Target, chorismate mutase: MPDDIGVISMVTKAVRGAIKVEDNRAMLIQEASIRLMKELITRNSIAEMDVVSIIFSITKDLTRLNPATSLRSIGFHEIPLFCVQEAFIEGQHSRIIRVLLTFNADEEKTPQPVYLNGAEILRPDLTA

Starting nanobody: QVQLQESGGGLVQAGGSLRLSCAASGSISDALSLDWDRQAPGKQRELVATIYKDGDISYADSVKGRFTISRDNAKNTVYLQMNSLKPEDTAVYYCNALLKDSGGIWRVYWGQGTQVTVSS

A model of the two together, with the target as the first chain:
């Protein structure tokens, strides 16, 4: 019987990230969206062929640009992109873009989340 | 593996101009983004200018109208034309590129930086 030791199993994994946007301006939303995505894909060593989908959410006070549209600027034409409005909860943090990136990876990979530009307050447990 | 090397920095009087160059050891035509960042002593690195893959360009508010980013794909070079320089523009300037490596993995490649000093 052949031994399965050394066979690398690819599984579907997900990684989250968020960034706070300085103001509700289209260029700032674009810059923030791309900065967040650049950090996610590089920190997790993601190959383009392994990306399954990218889902953004935005708080309702960000109205000038769809973050998914921002990714077209960096050539993300073939990856399924979706953006939703974050559910409004009183006391929630303002001007937040969140992302859920779903990708295929080695079973042993530990996804590395990214929280930038003030969004670190959403996950204080990750700053220890 | 792409290597980036900045040049063109130096000492310049306020109101003057400099042109920075960033030479790449390989093709930058497929870069998802090409950036100039800067870092002043004791401050965080900040984005100065970006060319995106679709050709869109963005600038930090503090440099808009004074700085121009451009590229020459045939020479694998990115430029930053800096006009009307101010003492607050004093920093080490870095170029970087978001590219896929030979394995198809997205990576950011950084240059070593070039010092720009603007005297009053």

The site was mostly helical, running from target M27 and E31 past I34, K38 and T42 to S73 and I74, with loops adding I46, F76 and their neighbors. The nanobody's CDR2 lay against target S73 and I74, CDR1 reached K38, and CDR3 settled W106 among target I41, I46, V51, F76 and I79. Both chains are numbered sequentially, without an antibody scheme.

All structures here were modeled, so every effect on binding is a prediction, not a measurement. Each step mutated the reference, the best design up to that point.

L98M, in CDR3, underperformed the starting design in silico. Methionine packed on target K38 as leucine had, but binder D54 lost its hydrogen bond to target S73 and binder W106 let go of target I46. The more flexible side chain may have braced the loop less well.

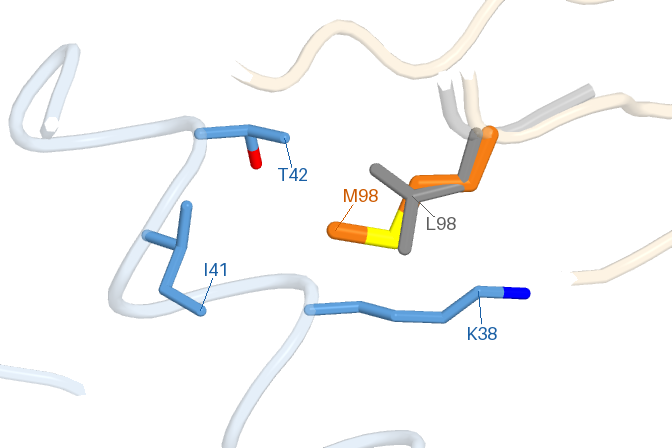
L98M beside target K38, I41 and T42, with the old side chain gray, the new one orange and target residues blue. These views use one predicted model apiece and draw its polar contacts as dashes; the discussion ignores those that don't recur across predictions.

L98Y was predicted to bind far worse. The ring still lay on target K38, and binder Y52 came off target S73, too little to explain such a drop. Together with the methionine result, this suggested a space suited to leucine's compact shape.

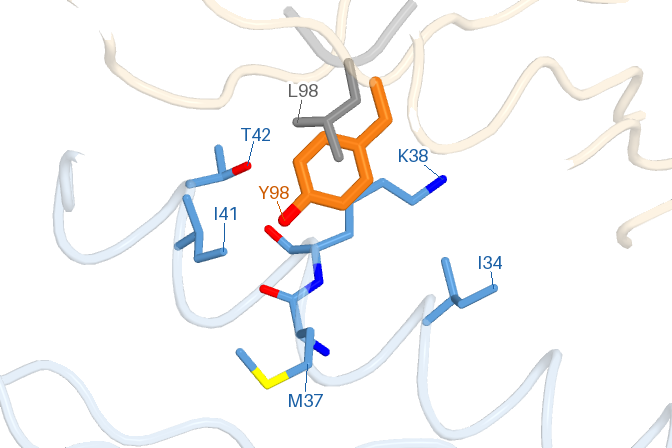
L98Y with target I34, M37, K38, I41 and T42.

The CDR2 pair D54S/I57V underperformed in silico. Binder D54 had held target S73 through both backbone and side-chain hydrogen bonds; serine merely rested against it, and binder Y52 and K53 also lost their hold on S73. Binder I57 had only grazed target M27, and valine made no lasting contact, so position 54 was the likelier cause.

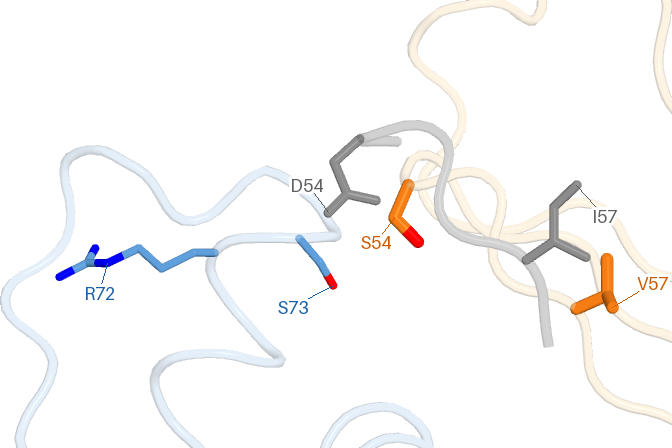
D54S/I57V near target R72 and S73.

With L32R/D54T, predicted binding was worse. In CDR1, arginine traded leucine's packing on target F76 for G75 while keeping I74, and threonine lacked the aspartate's hydrogen bonds to target S73. The nanobody shifted, gaining a salt bridge from its R45 to target E39 but losing the one from its K100 to target E48. Either mutation could have been responsible.

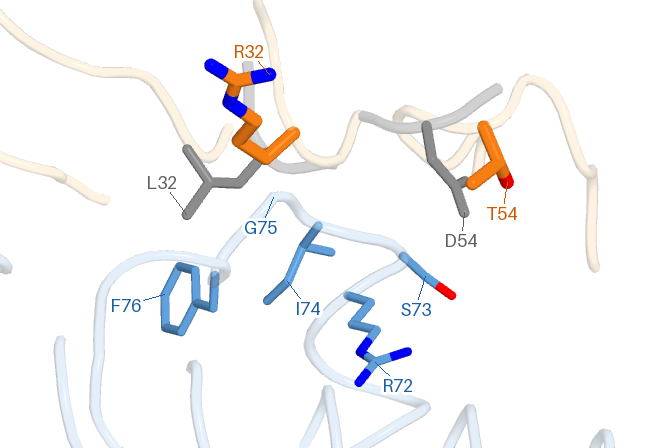
L32R/D54T with target R72, S73, I74, G75 and F76.

L32I/I57Y also underperformed the reference in silico. Isoleucine kept the packing on target I74 and F76, and tyrosine found no stable partner. The apparent damage lay nearby, where binder K53 and D54 lost their backbone hydrogen bonds to target S73.

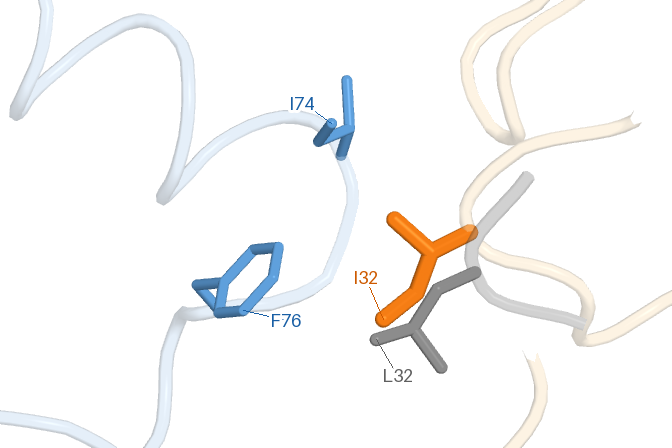
L32I against target I74 and F76.

D35T, in CDR1, left predicted binding about the same. A salt bridge to target K38 gave way to a glancing contact, so that charge pair seemed to contribute little, perhaps because burying charges costs much of what pairing them returns. The reference kept D35.

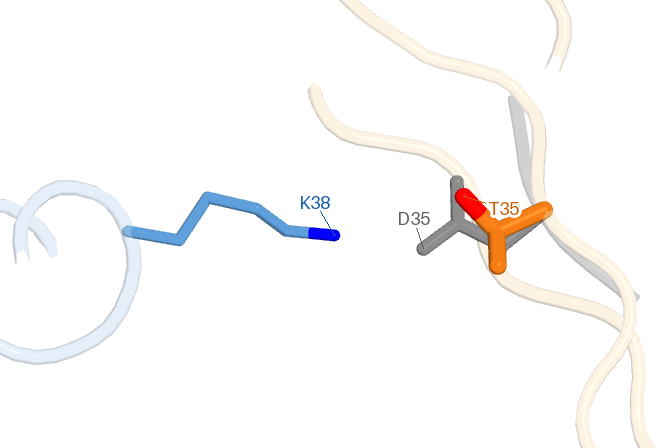
D35T beside target K38.

S33Y/D56I was predicted to bind far worse. Binder S33 had hydrogen-bonded to target K38, while binder D56 only skimmed target Q30 and S73. The mutant could not be placed reliably on the target, so crowding by tyrosine near K38 remained a guess.

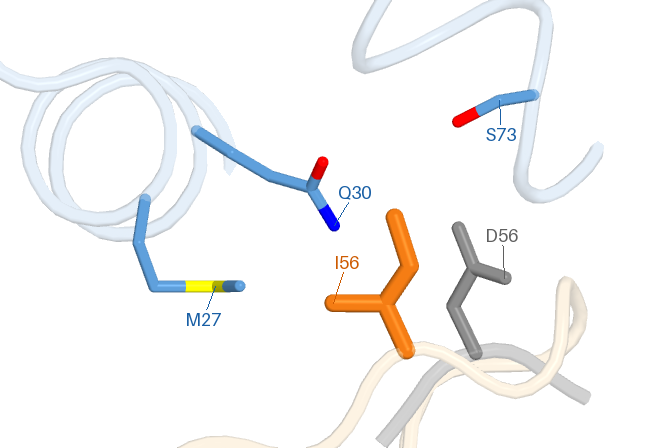
D56I with target M27, Q30 and S73.

L32N/W106F performed on a par with the reference in silico and was not kept. Asparagine exchanged hydrophobic packing for a hydrogen bond to the backbone of target I74. Phenylalanine covered less of the hydrophobic pocket than tryptophan, but retained target I41, E48 and F76 and the backbone bond to I46. A smaller ring seemed tolerable, although the two mutations may have offset each other.

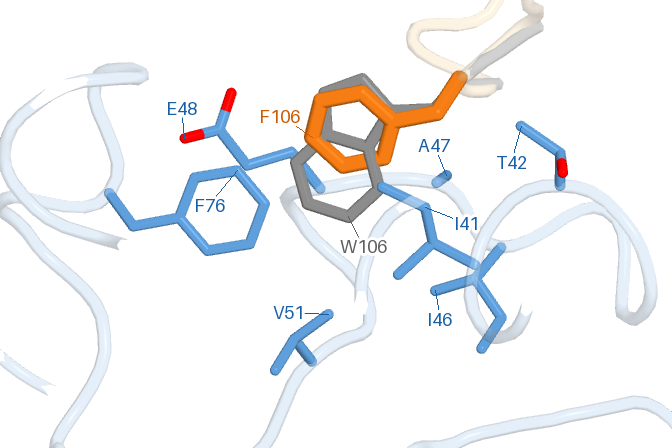
W106F among target I41, T42, I46, A47, E48, V51 and F76.

K53L/D56S, in CDR2, outperformed the reference in silico and replaced it. Leucine preserved lysine's backbone bond to target S73 and its packing on I74, serine stayed peripheral, and binder K100 gained packing on target E48. A nonpolar neighbor plausibly suited I74, and removing the aspartate may have eased repulsion near target E31, but the two effects were not separated.

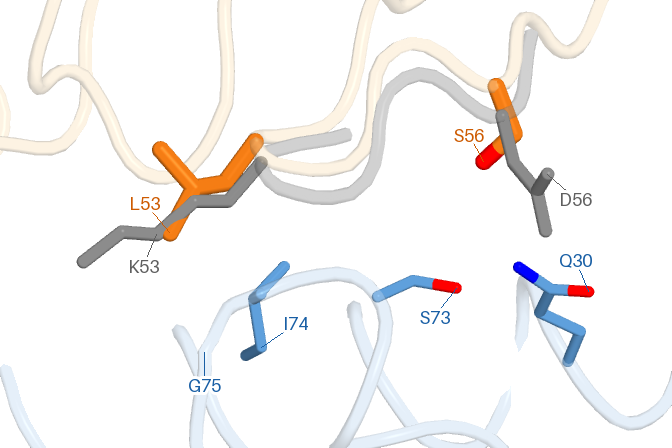
K53L/D56S with target Q30, S73, I74 and G75.

S58Y was predicted to bind better still and was carried forward. In the reference model the serine only brushed target M27, whereas tyrosine packed on both M27 and E31, probably helping by covering more of that helix. Around target K38, binder N96 gained a hydrogen bond and binder V108 gained packing, while binder S33 lost its bond.

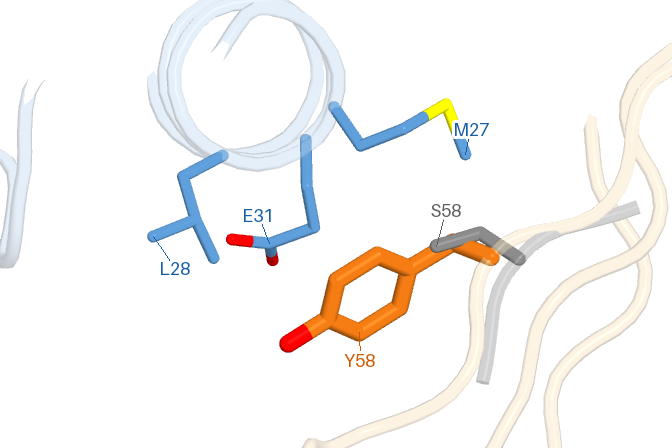
S58Y against target M27, L28 and E31.

The CDR3 pair N96Q/V108D made no real difference in silico, and the reference stood. Glutamine kept the hydrogen bond to target K38, and binder S33 recovered its own. Aspartate still packed on target T42 but gave up valine's contact with K38, forming no salt bridge in return.

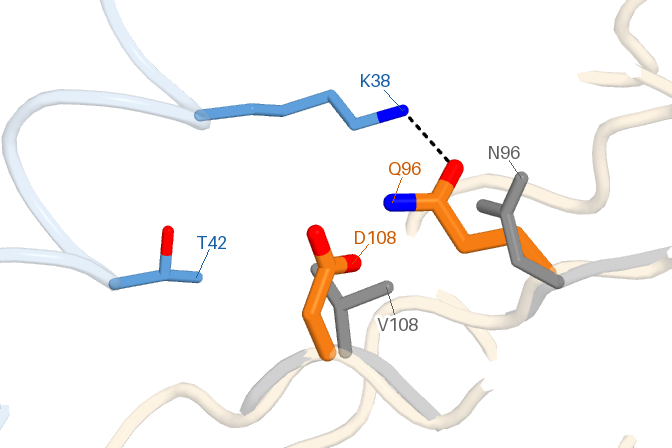
N96Q/V108D near target K38 and T42.

Y58T underperformed in silico. Threonine scarcely reached target M27 and E31, and the return of binder S33's hydrogen bond to target K38 did not compensate. As with serine, a short side chain apparently left useful surface uncovered.

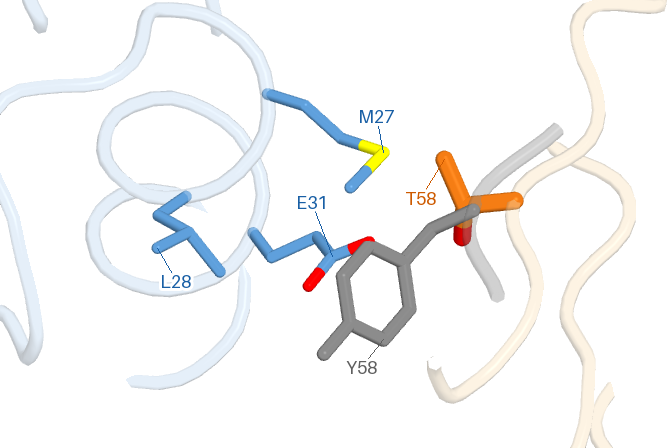
Y58T with target M27, L28 and E31.

For S33T the prediction was better binding, and it joined the reference. Where serine had been only loosely in touch with target K38, threonine made a hydrogen bond. Its added methyl group may have held the hydroxyl in a favorable orientation.

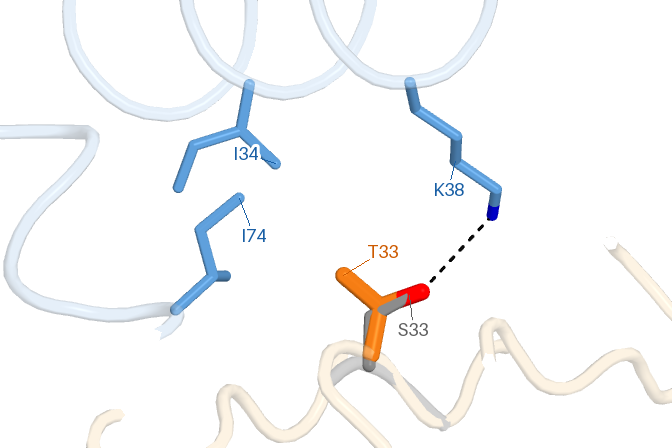
S33T with target I34, K38 and I74.

L32M/W106F roughly matched the reference in silico and was set aside. Methionine added target F76 to the contact with I74. Phenylalanine lost target A47 and V51 but kept the rest of the pocket and the backbone bond to I46, again suggesting that either aromatic could serve.

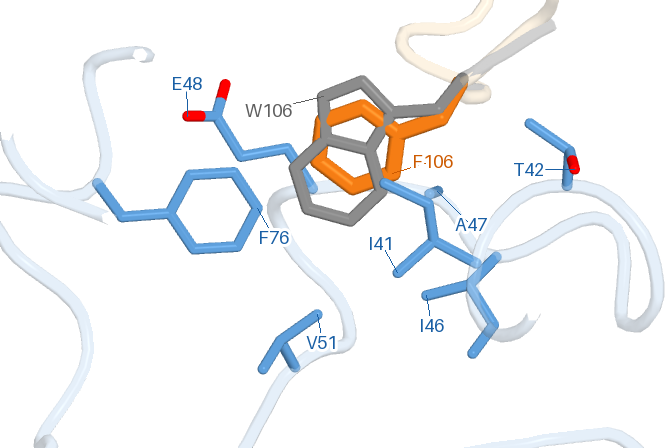
W106F amid target I41, T42, I46, A47, E48, V51 and F76.

Predicted binding was essentially unchanged by Y58F/I105V, which was not adopted. Phenylalanine packed on target M27 and E31 and also reached L28, while valine in CDR3 kept isoleucine's contacts with target S45 and A47. The ring at binder position 58 therefore seemed to matter more than its hydroxyl.

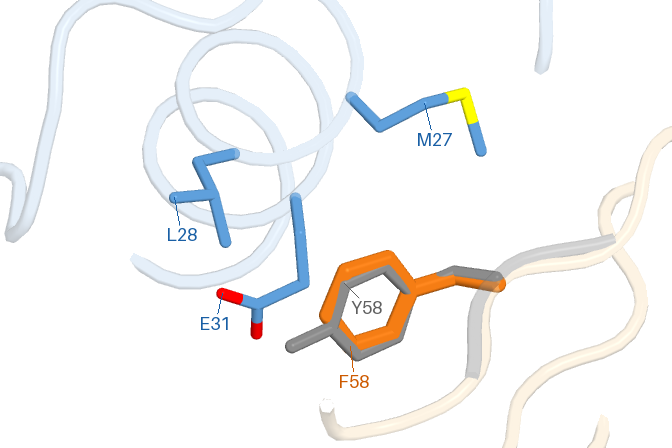
Y58F beside target M27, L28 and E31.

D54Q/W106N underperformed by a wide margin in silico. Glutamine lost hold of target S73, and the small, polar asparagine retained only target F76 from the pocket, giving up the backbone bond to I46. The nanobody moved, and its L53 came away from target S73 and I74. With both anchors disturbed, the loss could not be apportioned.

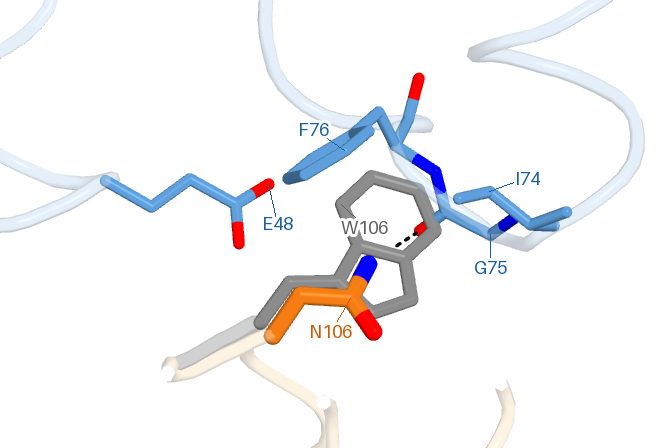
W106N with target E48, I74, G75 and F76, the old binder laid onto the new pose.

S56A was predicted to bind about as well as the reference, which kept its serine. That residue had only skirted target Q30 and S73, and alanine made no persistent contact, so the hydroxyl appeared dispensable.

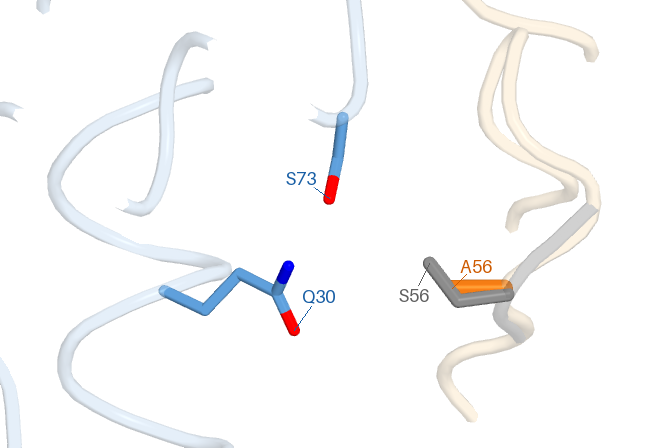
S56A near target Q30 and S73.

L32I, this time alone, was predicted to bind worse. Isoleucine touched target F76 as well as I74, yet binder L53 and D54 lost their backbone bonds to target S73, and binder Y52 its packing there. A new hydrogen bond from binder S56 to target Q30 did not make up for this. The same S73 contacts had gone with L32I/I57Y, suggesting that isoleucine's branching close to the backbone nudged CDR2 out of place.

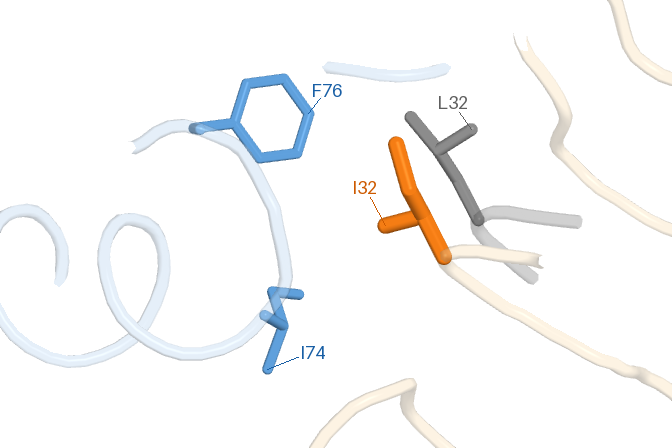
L32I with target I74 and F76.

The best design overall carried S33T/K53L/D56S/S58Y. It was predicted to bind far better than the start, with a confidently modeled interface.

Its sequence: QVQLQESGGGLVQAGGSLRLSCAASGSISDALTLDWDRQAPGKQRELVATIYLDGSIYYADSVKGRFTISRDNAKNTVYLQMNSLKPEDTAVYYCNALLKDSGGIWRVYWGQGTQVTVSS

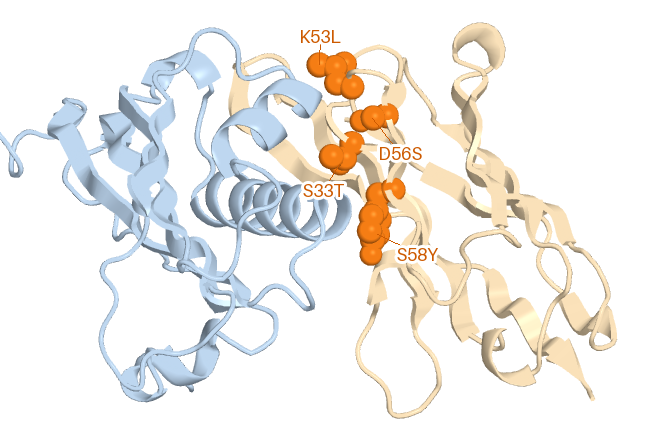
The final complex, with the target pale blue, the binder pale orange and side chains that differ from the start shown as orange spheres.

Taken together, the predictions favored a binder that held two anchors. One was CDR2 hydrogen-bonded to target S73, with aspartate at binder position 54 and Y52 packed alongside. The other was an aromatic side chain at binder position 106, filling the pocket around target I41, I46 and F76, with the neighboring K100 paired to target E48. The models also favored an aromatic ring at binder 58 over target M27 and E31, threonine at 33 and leucine at 98 against target K38, and leucine at 53 beside target I74, tested only together with a small, neutral residue at 56.

The binder's salt bridge from position 35 looked optional, and 96, 105 and 108 appeared tolerant of the paired changes tried. The predictions argued against isoleucine at binder 32, methionine or tyrosine at 98, and short side chains at 58. On the weaker evidence of double mutants, they also disfavored replacing D54, a bulky residue at 33 and a small polar one at 106.